# Mutating a minibinder against cytochrome c2

The target is cytochrome c2 from Rhodospirillum rubrum, a heme protein that carries electrons in photosynthesis.

Target sequence: EGDAAAGEKVSKKCLACHTFDQGGANKVGPNLFGVFENTAAHKDNYAYSESYTEMKAKGLTWTEANLAAYVKNPKAFVLEKSGDPKAKSKMTFKLTKDDEIENVIAYLKTLK

Starting binder, 76 residues: GIREELEELIEHNERRIEDDQRQISELVDIADELEASPAEDAPERKRYTDEVIRLTERDVRELHREINVLEEELAQ

Predicted structure:
Amino acid sequence: EGDAAAGEKVSKKCLACHTFDQGGANKVGPNLFGVFENTAAHKDNYAYSESYTEMKAKGLTWTEANLAAYVKNPKAFVLEKSGDPKAKSKMTFKLTKDDEIENVIAYLKTLK
Amino acid sequence: GIREELEELIEHNERRIEDDQRQISELVDIADELEASPAEDAPERKRYTDEVIRLTERDVRELHREINVLEEELAQ
Repeated sequence: EGDAAAGEKVSKKCLACHTFDQGGANKVGPNLFGVFENTAAHKDNYAYSESYTEMKAKGLTWTEANLAAYVKNPKAFVLEKSGDPKAKSKMTFKLTKDDEIENVIAYLKTLK
Repeated sequence: GIREELEELIEHNERRIEDDQRQISELVDIADELEASPAEDAPERKRYTDEVIRLTERDVRELHREINVLEEELAQ
């Protein structure tokens, strides 16, 4: 079970590409406010890749399990869930420590 | 050929981003430790660490922009 306060500290590692505050700007990646349990590619003003658009079309949502698998290996996740053998993800960053993954997801759950 | 060269450049830049992100992760941990440290020099060391994080984050964004250009060349 994750700790949201520890997860907020972990989120500092994501700031090269993301913002977390409500109404925050999209950067290389989209703002992550409201991502938990929302559909994939839900930000209208961000240009998602074809693979993410395919995941949205298939109804993928960012459950706790999907977020954990995604952050651990984004490319593998996108390949599997999009069904596109040429799938690409701009998110090359990975979290490999299980406690960091659990904690950042706990933090993301608070952003609603 | 040219396509293979572009793919190799993209892979090289992706590896650089992975290295930068690993460094950012380590520096964020160090900055957090310094924030909690009672040492007299901890605030100055934290400011330096935060600046290195900022510069490394900028490098990551620049590498992403370079990859986007290379991918557009591949798509043509």

The target site is rich in lysine. It includes a helical stretch bearing Lys9, Lys12 and Lys13, and loops that present Ala16, Val28 and Phe93 along with Lys27, Lys88 and Lys90. The binder meets this surface with two helices.

All structures here are computed models, and the binding outcomes are predicted from them, not measured. Each variant is compared with the parent sequence, the best design up to that point.

## S25Q

Q: Is S25Q a good idea or a bad idea for binding?

A: A bad idea; predicted binding drops sharply. In the parent sequence, Ser25 of the first helix lies against target Lys13 and hydrogen-bonds to it. The longer glutamine may not fit there, although the variant has no reliable modelled placement to confirm this. Ser25 stays.

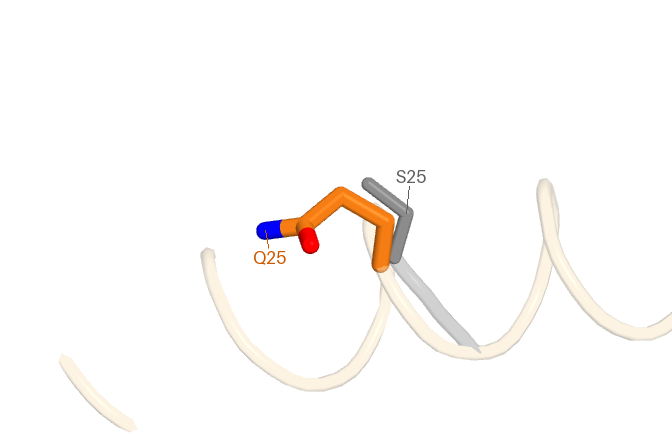
S25Q, with the old binder laid onto the new pose; close-ups show old side chains in gray, new ones in orange and target residues, when near enough, in blue. Throughout, dashed lines are the polar contacts of just the one model drawn; only those that persist from model to model count as bonds in the text.

## E18S, Q21V and D29Q

Q: What is the binding verdict on E18S, Q21V and D29Q together?

A: Unfavorable: predicted binding is much weaker. Along the parent's first helix, Glu18 grazes target Thr92, Gln21 rests on target Phe93, and Asp29 forms a salt bridge with target Lys13. The variant cannot be placed with confidence, and the loss cannot be traced to any one mutation. All are discarded.

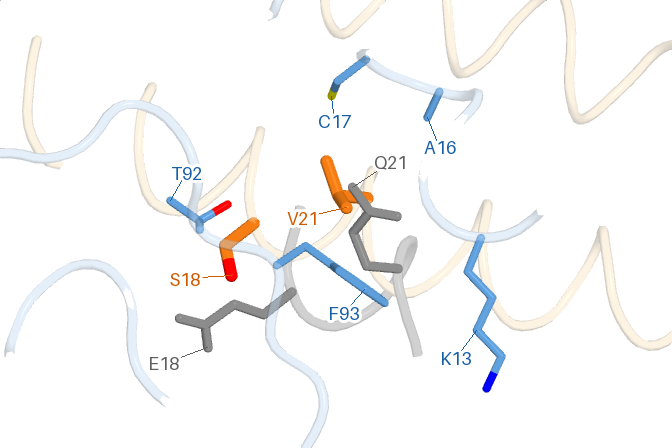
Q21V and E18S, with target Lys13, Ala16, Cys17, Thr92 and Phe93.

## E57I

Q: True or false: would E57I boost the binder's affinity?

A: False; predicted affinity stays about level. Glu57, in the binder's second helix, sits against target Ala16, and isoleucine also reaches target Leu15. Binder Arg61 gains hydrogen bonds to the backbone of both, but binder Gln21 loses its packing against target Phe93. These changes may cancel, and the parent sequence stands.

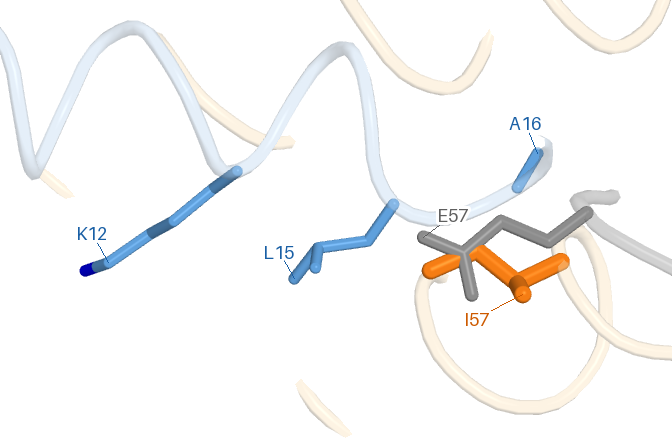
E57I, with target Lys12, Leu15 and Ala16.

## S25N

Q: What does S25N do to binding?

A: It leaves predicted binding essentially unchanged. Asparagine still lies against target Lys13 but loses serine's hydrogen bond, while binder Gln21 gains one to that lysine's backbone. Asparagine is shorter than glutamine, so this position may tolerate only compact side chains. The mutation is not kept.

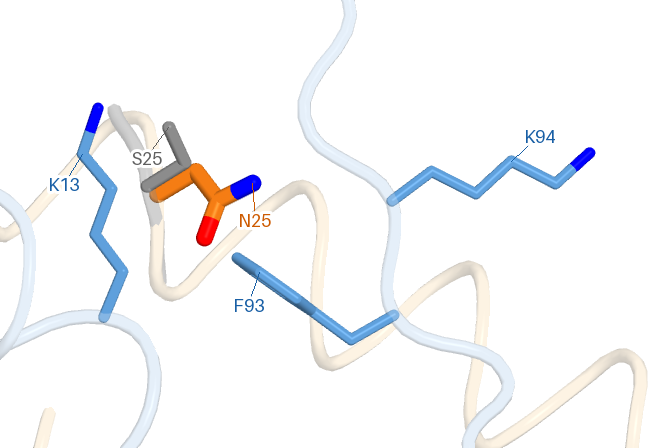
S25N, with target Lys13, Phe93 and Lys94.

## E57G

Q: With E57G, is binding increased, decreased or unchanged?

A: Increased, by prediction, and E57G joins the parent sequence. Glycine keeps only a faint contact with target Ala16, but binder Arg61 hydrogen-bonds to that alanine's backbone and binder Glu71 pairs with target Lys88. Isoleucine also removes the charge and permits the Arg61 bond, without benefit, so glycine's advantage may be the room it leaves for the helix to settle.

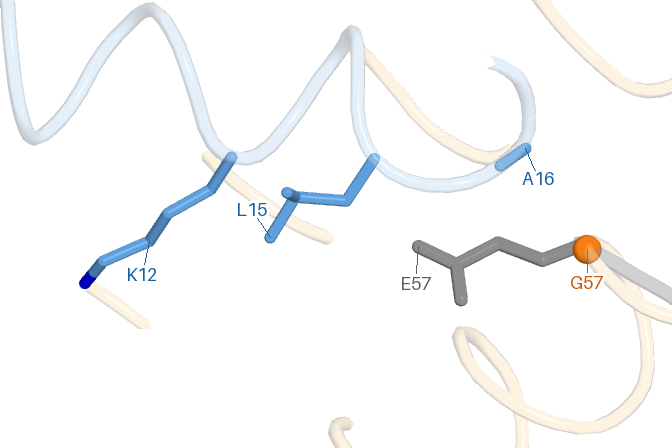
E57G, with target Lys12, Leu15 and Ala16.

## V28D and V60I

Q: Is combining V28D with V60I a good idea or a bad one?

A: A bad one; predicted binding falls steeply, and the pair is dropped. In the parent, binder Val28 nestles against target Lys12 and Lys13, and binder Val60 against target Ala16. Aspartate may suit the lysines' hydrocarbon stems poorly, or isoleucine may crowd the alanine. No dependable complex emerges to distinguish these possibilities.

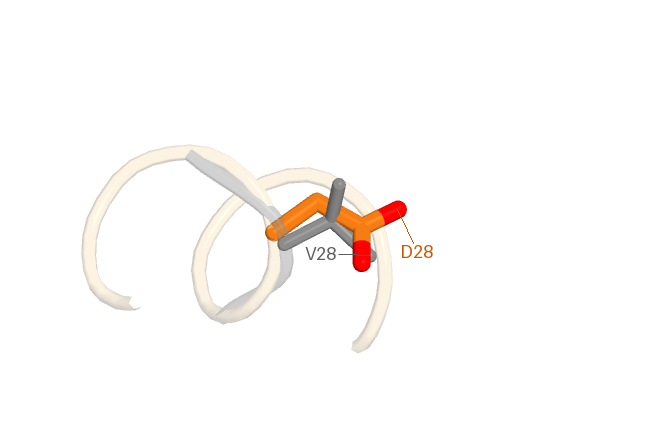
V28D, with the old binder laid onto the new pose and no target residue close enough to draw.

## D32L, P38G and A39S

Q: What is the verdict on D32L, P38G and A39S?

A: Indifferent: no real change in predicted binding. Position 32 of the first helix trades a salt bridge with target Lys12 for packing against target Lys9. Binder loop positions 38 and 39 make no lasting target contact either way. Elsewhere, binder Asn68 gains a hydrogen bond to target Lys90, while binder Arg61 and Glu71 lose their contacts with target Val28 and Lys88, respectively. The parent sequence is unchanged.

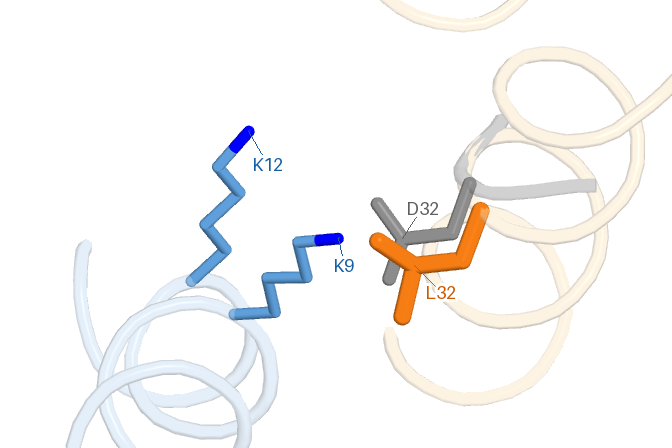
D32L, with target Lys9 and Lys12.

## I24D, S25D and H64V

Q: True or false: would I24D, S25D and H64V raise affinity?

A: False; predicted affinity goes far down, and the set is rejected. The parent's Ile24 brushes target Lys13 and Ala16, its Ser25 bonds to Lys13, and its His64 lies against target Val28 and Lys90. The variant finds no convincing fit, so the cause is unresolved. Adding acids near lysines evidently guarantees nothing.

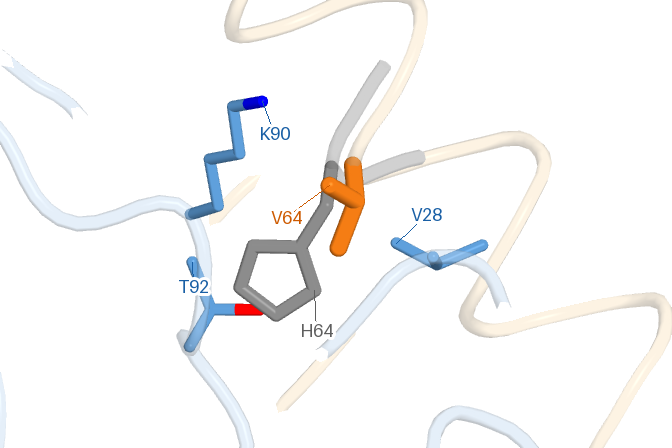
H64V, with the old binder laid onto the new pose, and target Val28, Lys90 and Thr92.

## Q21H and D32I

Q: How do Q21H and D32I affect binding?

A: They enhance predicted binding, and both are carried forward. Binder His21 rests on target Phe93 as glutamine does, and its ring may suit that aromatic neighbor better. Binder Ile32 gives up the salt bridge with target Lys12 to lie against target Lys9, which also pairs with binder Glu35. Binder Lys46 comes near target Lys12, a possible repulsion. This variant alone cannot divide the credit.

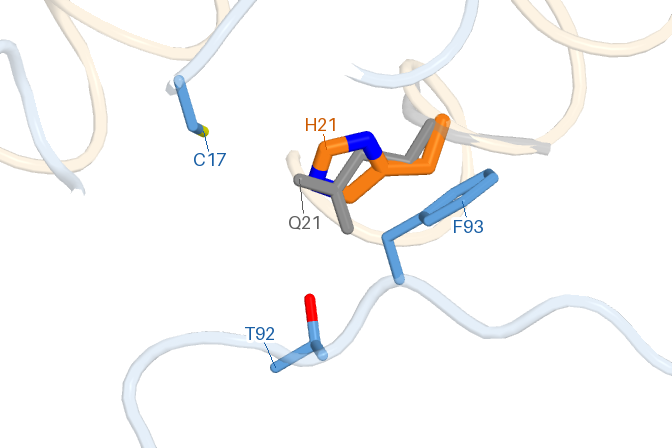
Q21H, with target Cys17, Thr92 and Phe93.

## N68D

Q: Does N68D leave binding increased, decreased or unchanged?

A: Slightly increased, in the prediction. Asn68 of the second helix hardly reaches target Lys90, whereas the similarly sized but negatively charged aspartate forms a salt bridge with it, plausibly explaining the gain. Binder Lys46 also no longer sits close to target Lys12. N68D enters the parent sequence.

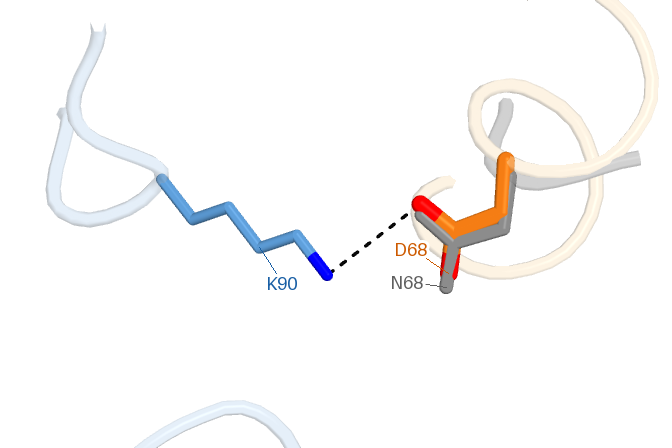
N68D, with target Lys90.

## H21Q, D68Q and E73I

Q: Are H21Q, D68Q and E73I a good or a bad idea?

A: A bad idea; computed binding drops greatly, and none is kept. Binder Gln21 stays on target Phe93 and adds a hydrogen bond to target Thr92. However, target Lys90 loses both its salt bridge to binder position 68 and its packing with binder His64, and binder Lys46 again nears target Lys12. Binder position 73 has no steady contact either way. Releasing Lys90 probably contributes, but is not tested alone.

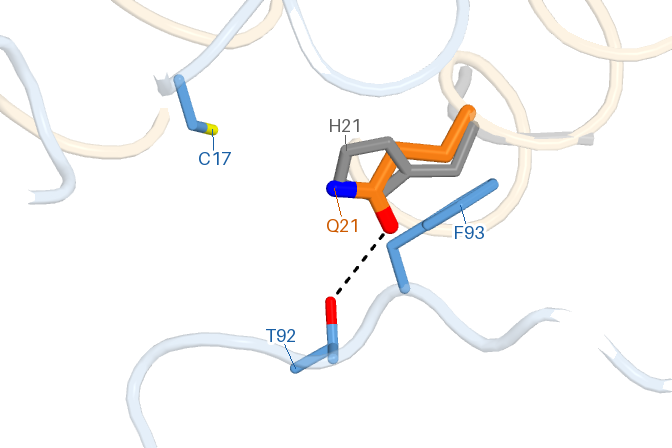
H21Q, with target Cys17, Thr92 and Phe93.

## R61I

Q: What is the binding verdict on R61I?

A: Unfavorable: weaker predicted binding. Despite sitting near the like-charged target Lys27, binder Arg61 lies across target Ala16 and Val28 and hydrogen-bonds to the Ala16 backbone. Isoleucine cannot make that bond and only skims both residues. Binder Ser25 also loses its bond to target Lys13, and binder Val60 its packing against Ala16. Arginine seems to steady the wider interface, and it stays.

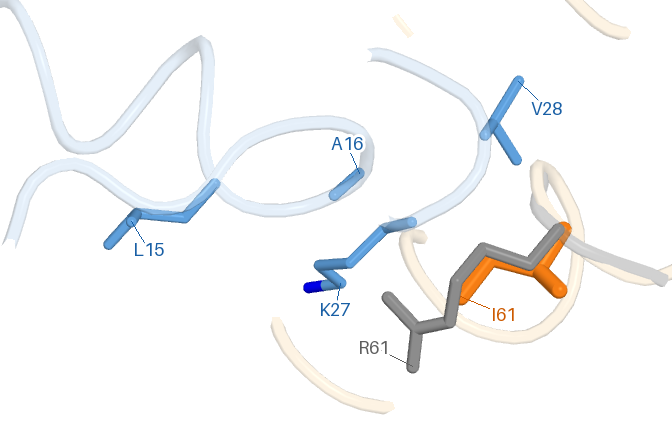
R61I, with target Leu15, Ala16, Lys27 and Val28.

## H21Y, I32W and R61E

Q: True or false: would H21Y, I32W and R61E boost affinity?

A: False; predicted affinity falls a long way. Binder Tyr21 spreads from target Phe93 onto Cys17 and Thr92, and binder Trp32 reaches target Ala6 as well as Lys9. Binder Glu61 pairs with target Lys27 but forfeits arginine's backbone bond and packing, while binder His64 leaves target Lys90. Those losses may outweigh the new contacts, though the bulkier rings could also hurt. The parent sequence stands.

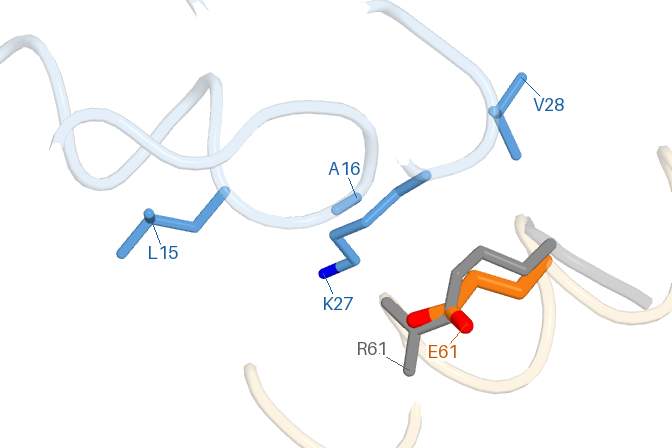
R61E, with target Leu15, Ala16, Lys27 and Val28.

## H21Q

Q: What does H21Q do on its own?

A: It impairs predicted binding, so His21 stays. Glutamine keeps contact with target Phe93 and even adds hydrogen bonds to that residue's backbone and to target Thr92, while binder Lys46 approaches target Lys12. This reversal isolates a benefit of histidine, perhaps the fit of its ring. The loss is smaller than with D68Q and E73I included, suggesting that pair carries its own cost.

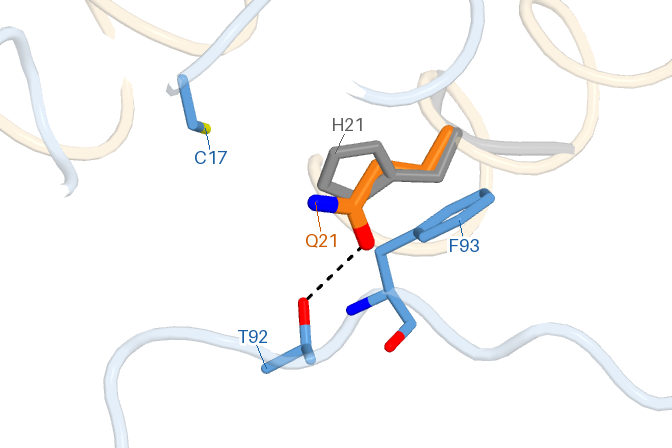
H21Q, with target Cys17, Thr92 and Phe93.

## D19N, E40G and P43A

Q: With D19N, E40G and P43A, is binding increased, decreased or unchanged?

A: Predicted binding is slightly increased, and all three join the parent sequence. They lie in the binder's first helix, loop and second helix, respectively, and none holds a target contact before or after. The only new feature is binder Lys46 nearing target Lys12, so the contacts do not explain the gain.

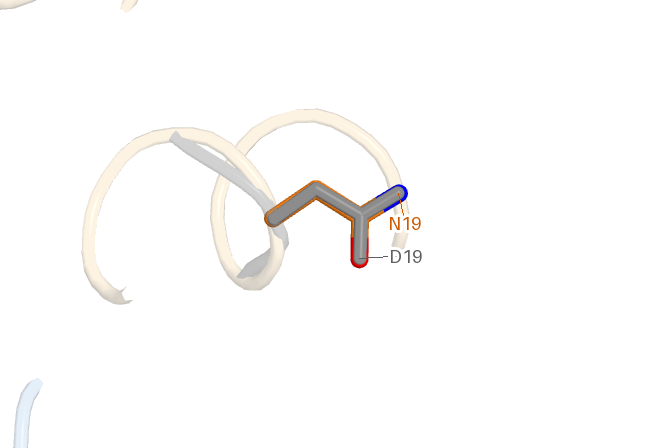
D19N, with no target residue close enough to draw.

## D41A

Q: Is D41A a good idea or a bad idea?

A: Neither, really; predicted binding holds steady. This binder loop position makes no lasting target contact with either side chain. Salt bridges appear from binder Glu14 to target Lys88 and from binder Glu35 to target Lys12, but exposed ion pairs often add little because water competes for them. Asp41 remains.

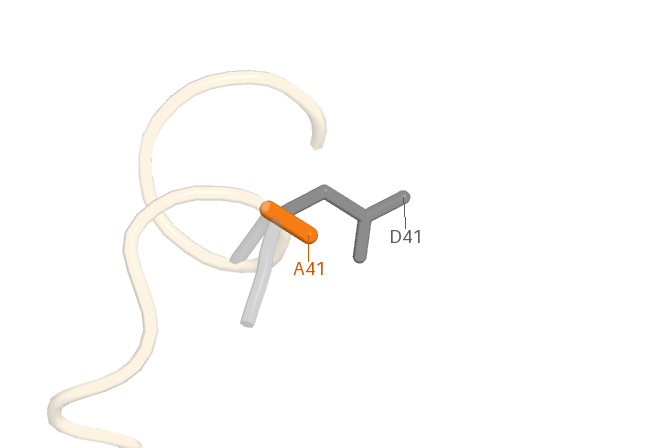
D41A, with no target residue close enough to draw.

## H64M

Q: What is the verdict on H64M?

A: Unfavorable: predicted binding is far weaker. Like histidine, methionine at this second-helix position lies against target Val28 and Lys90. Yet binder Ser25 loses its bond to target Lys13 and binder Val60 comes off target Ala16, while binder His21 gains packing and a hydrogen bond with target Thr92. Histidine's shape or polarity may help seat the whole binder. His64 is retained.

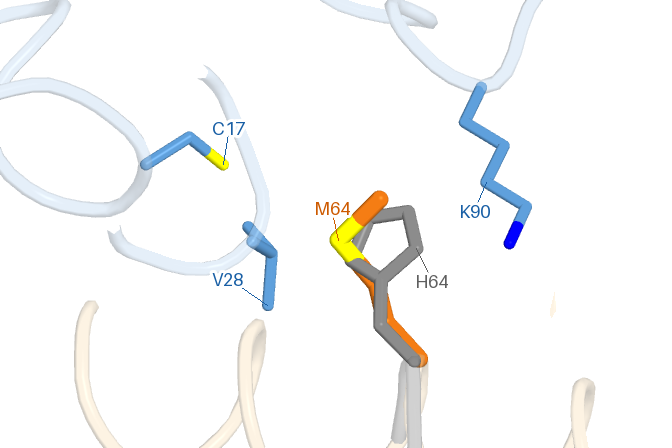
H64M, with target Cys17, Val28 and Lys90.

## D29E, E35Q and H64E

Q: True or false: would D29E, E35Q and H64E raise affinity?

A: False; expected affinity drops sharply, and the set is discarded. The parent's Asp29 pairs with target Lys13 near target Glu100, its Glu35 grazes target Lys9, and its His64 meets target Val28 and Lys90. The variant has no trustworthy placement. Given H64M, losing histidine is a reasonable suspect, but the other mutations may contribute.

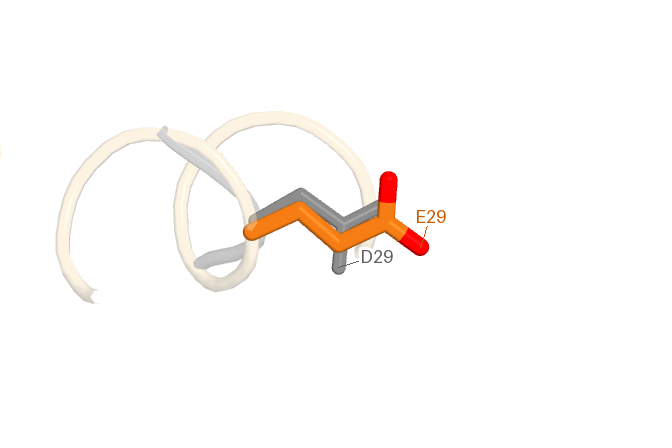
D29E, with the old binder laid onto the new pose and no target residue close enough to draw.

## I24M

Q: What does I24M do to binding?

A: It weakens predicted binding. Ile24 of the first helix only brushes target Lys13 and Ala16, whereas methionine presses against Lys13. Binder Glu14, His21 and Glu35 gain polar contacts with target Lys88, Thr92 and Lys12, respectively. However, binder Val28 loses its packing against target Lys12, and binder Val60 against target Ala16. The longer side chain may wedge these surfaces apart. Ile24 stays.

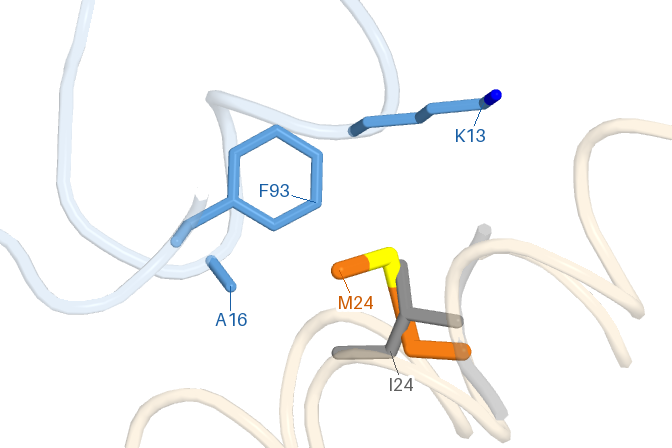
I24M, with target Lys13, Ala16 and Phe93.

## The resulting design

The best design carries D19N, Q21H, D32I, E40G, P43A, E57G and N68D. It is predicted to bind far better than the starting binder, with moderate confidence in the modelled interface.

Final sequence: GIREELEELIEHNERRIENDHRQISELVDIAIELEASPAGDAAERKRYTDEVIRLTGRDVRELHREIDVLEEELAQ

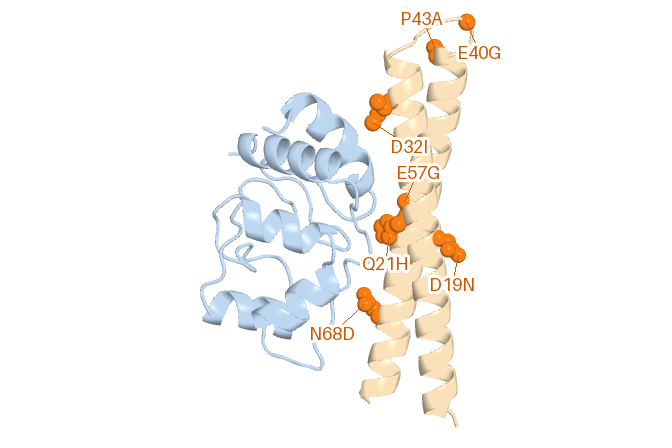
The final complex, with the target in pale blue, the binder in pale orange and side chains that differ from the start as orange spheres.

## What this target wants from a binder

On the binder's first helix, the predictions favor histidine at 21 against target Phe93 and a compact serine or asparagine at 25 against target Lys13. The best design also places Val28 against target Lys12 and Lys13, pairs Asp29 with target Lys13 and sets Ile32 against target Lys9, although none of these is tested alone.

On the second helix, they favor glycine at 57, arginine at 61 to reach the target's Ala16 backbone, and histidine at 64 against target Val28 and Lys90. Aspartate at 68 adds a small gain opposite Lys90, and binder Val60 supplies packing against target Ala16.

The predictions argue against glutamine at binder position 25, methionine at 24, and replacing His21, Arg61 or His64. Despite the target's many lysines, extra acids and salt bridges are no dependable help, and new contacts tend not to compensate for disturbing the fit around target Lys13, Ala16 and Lys90.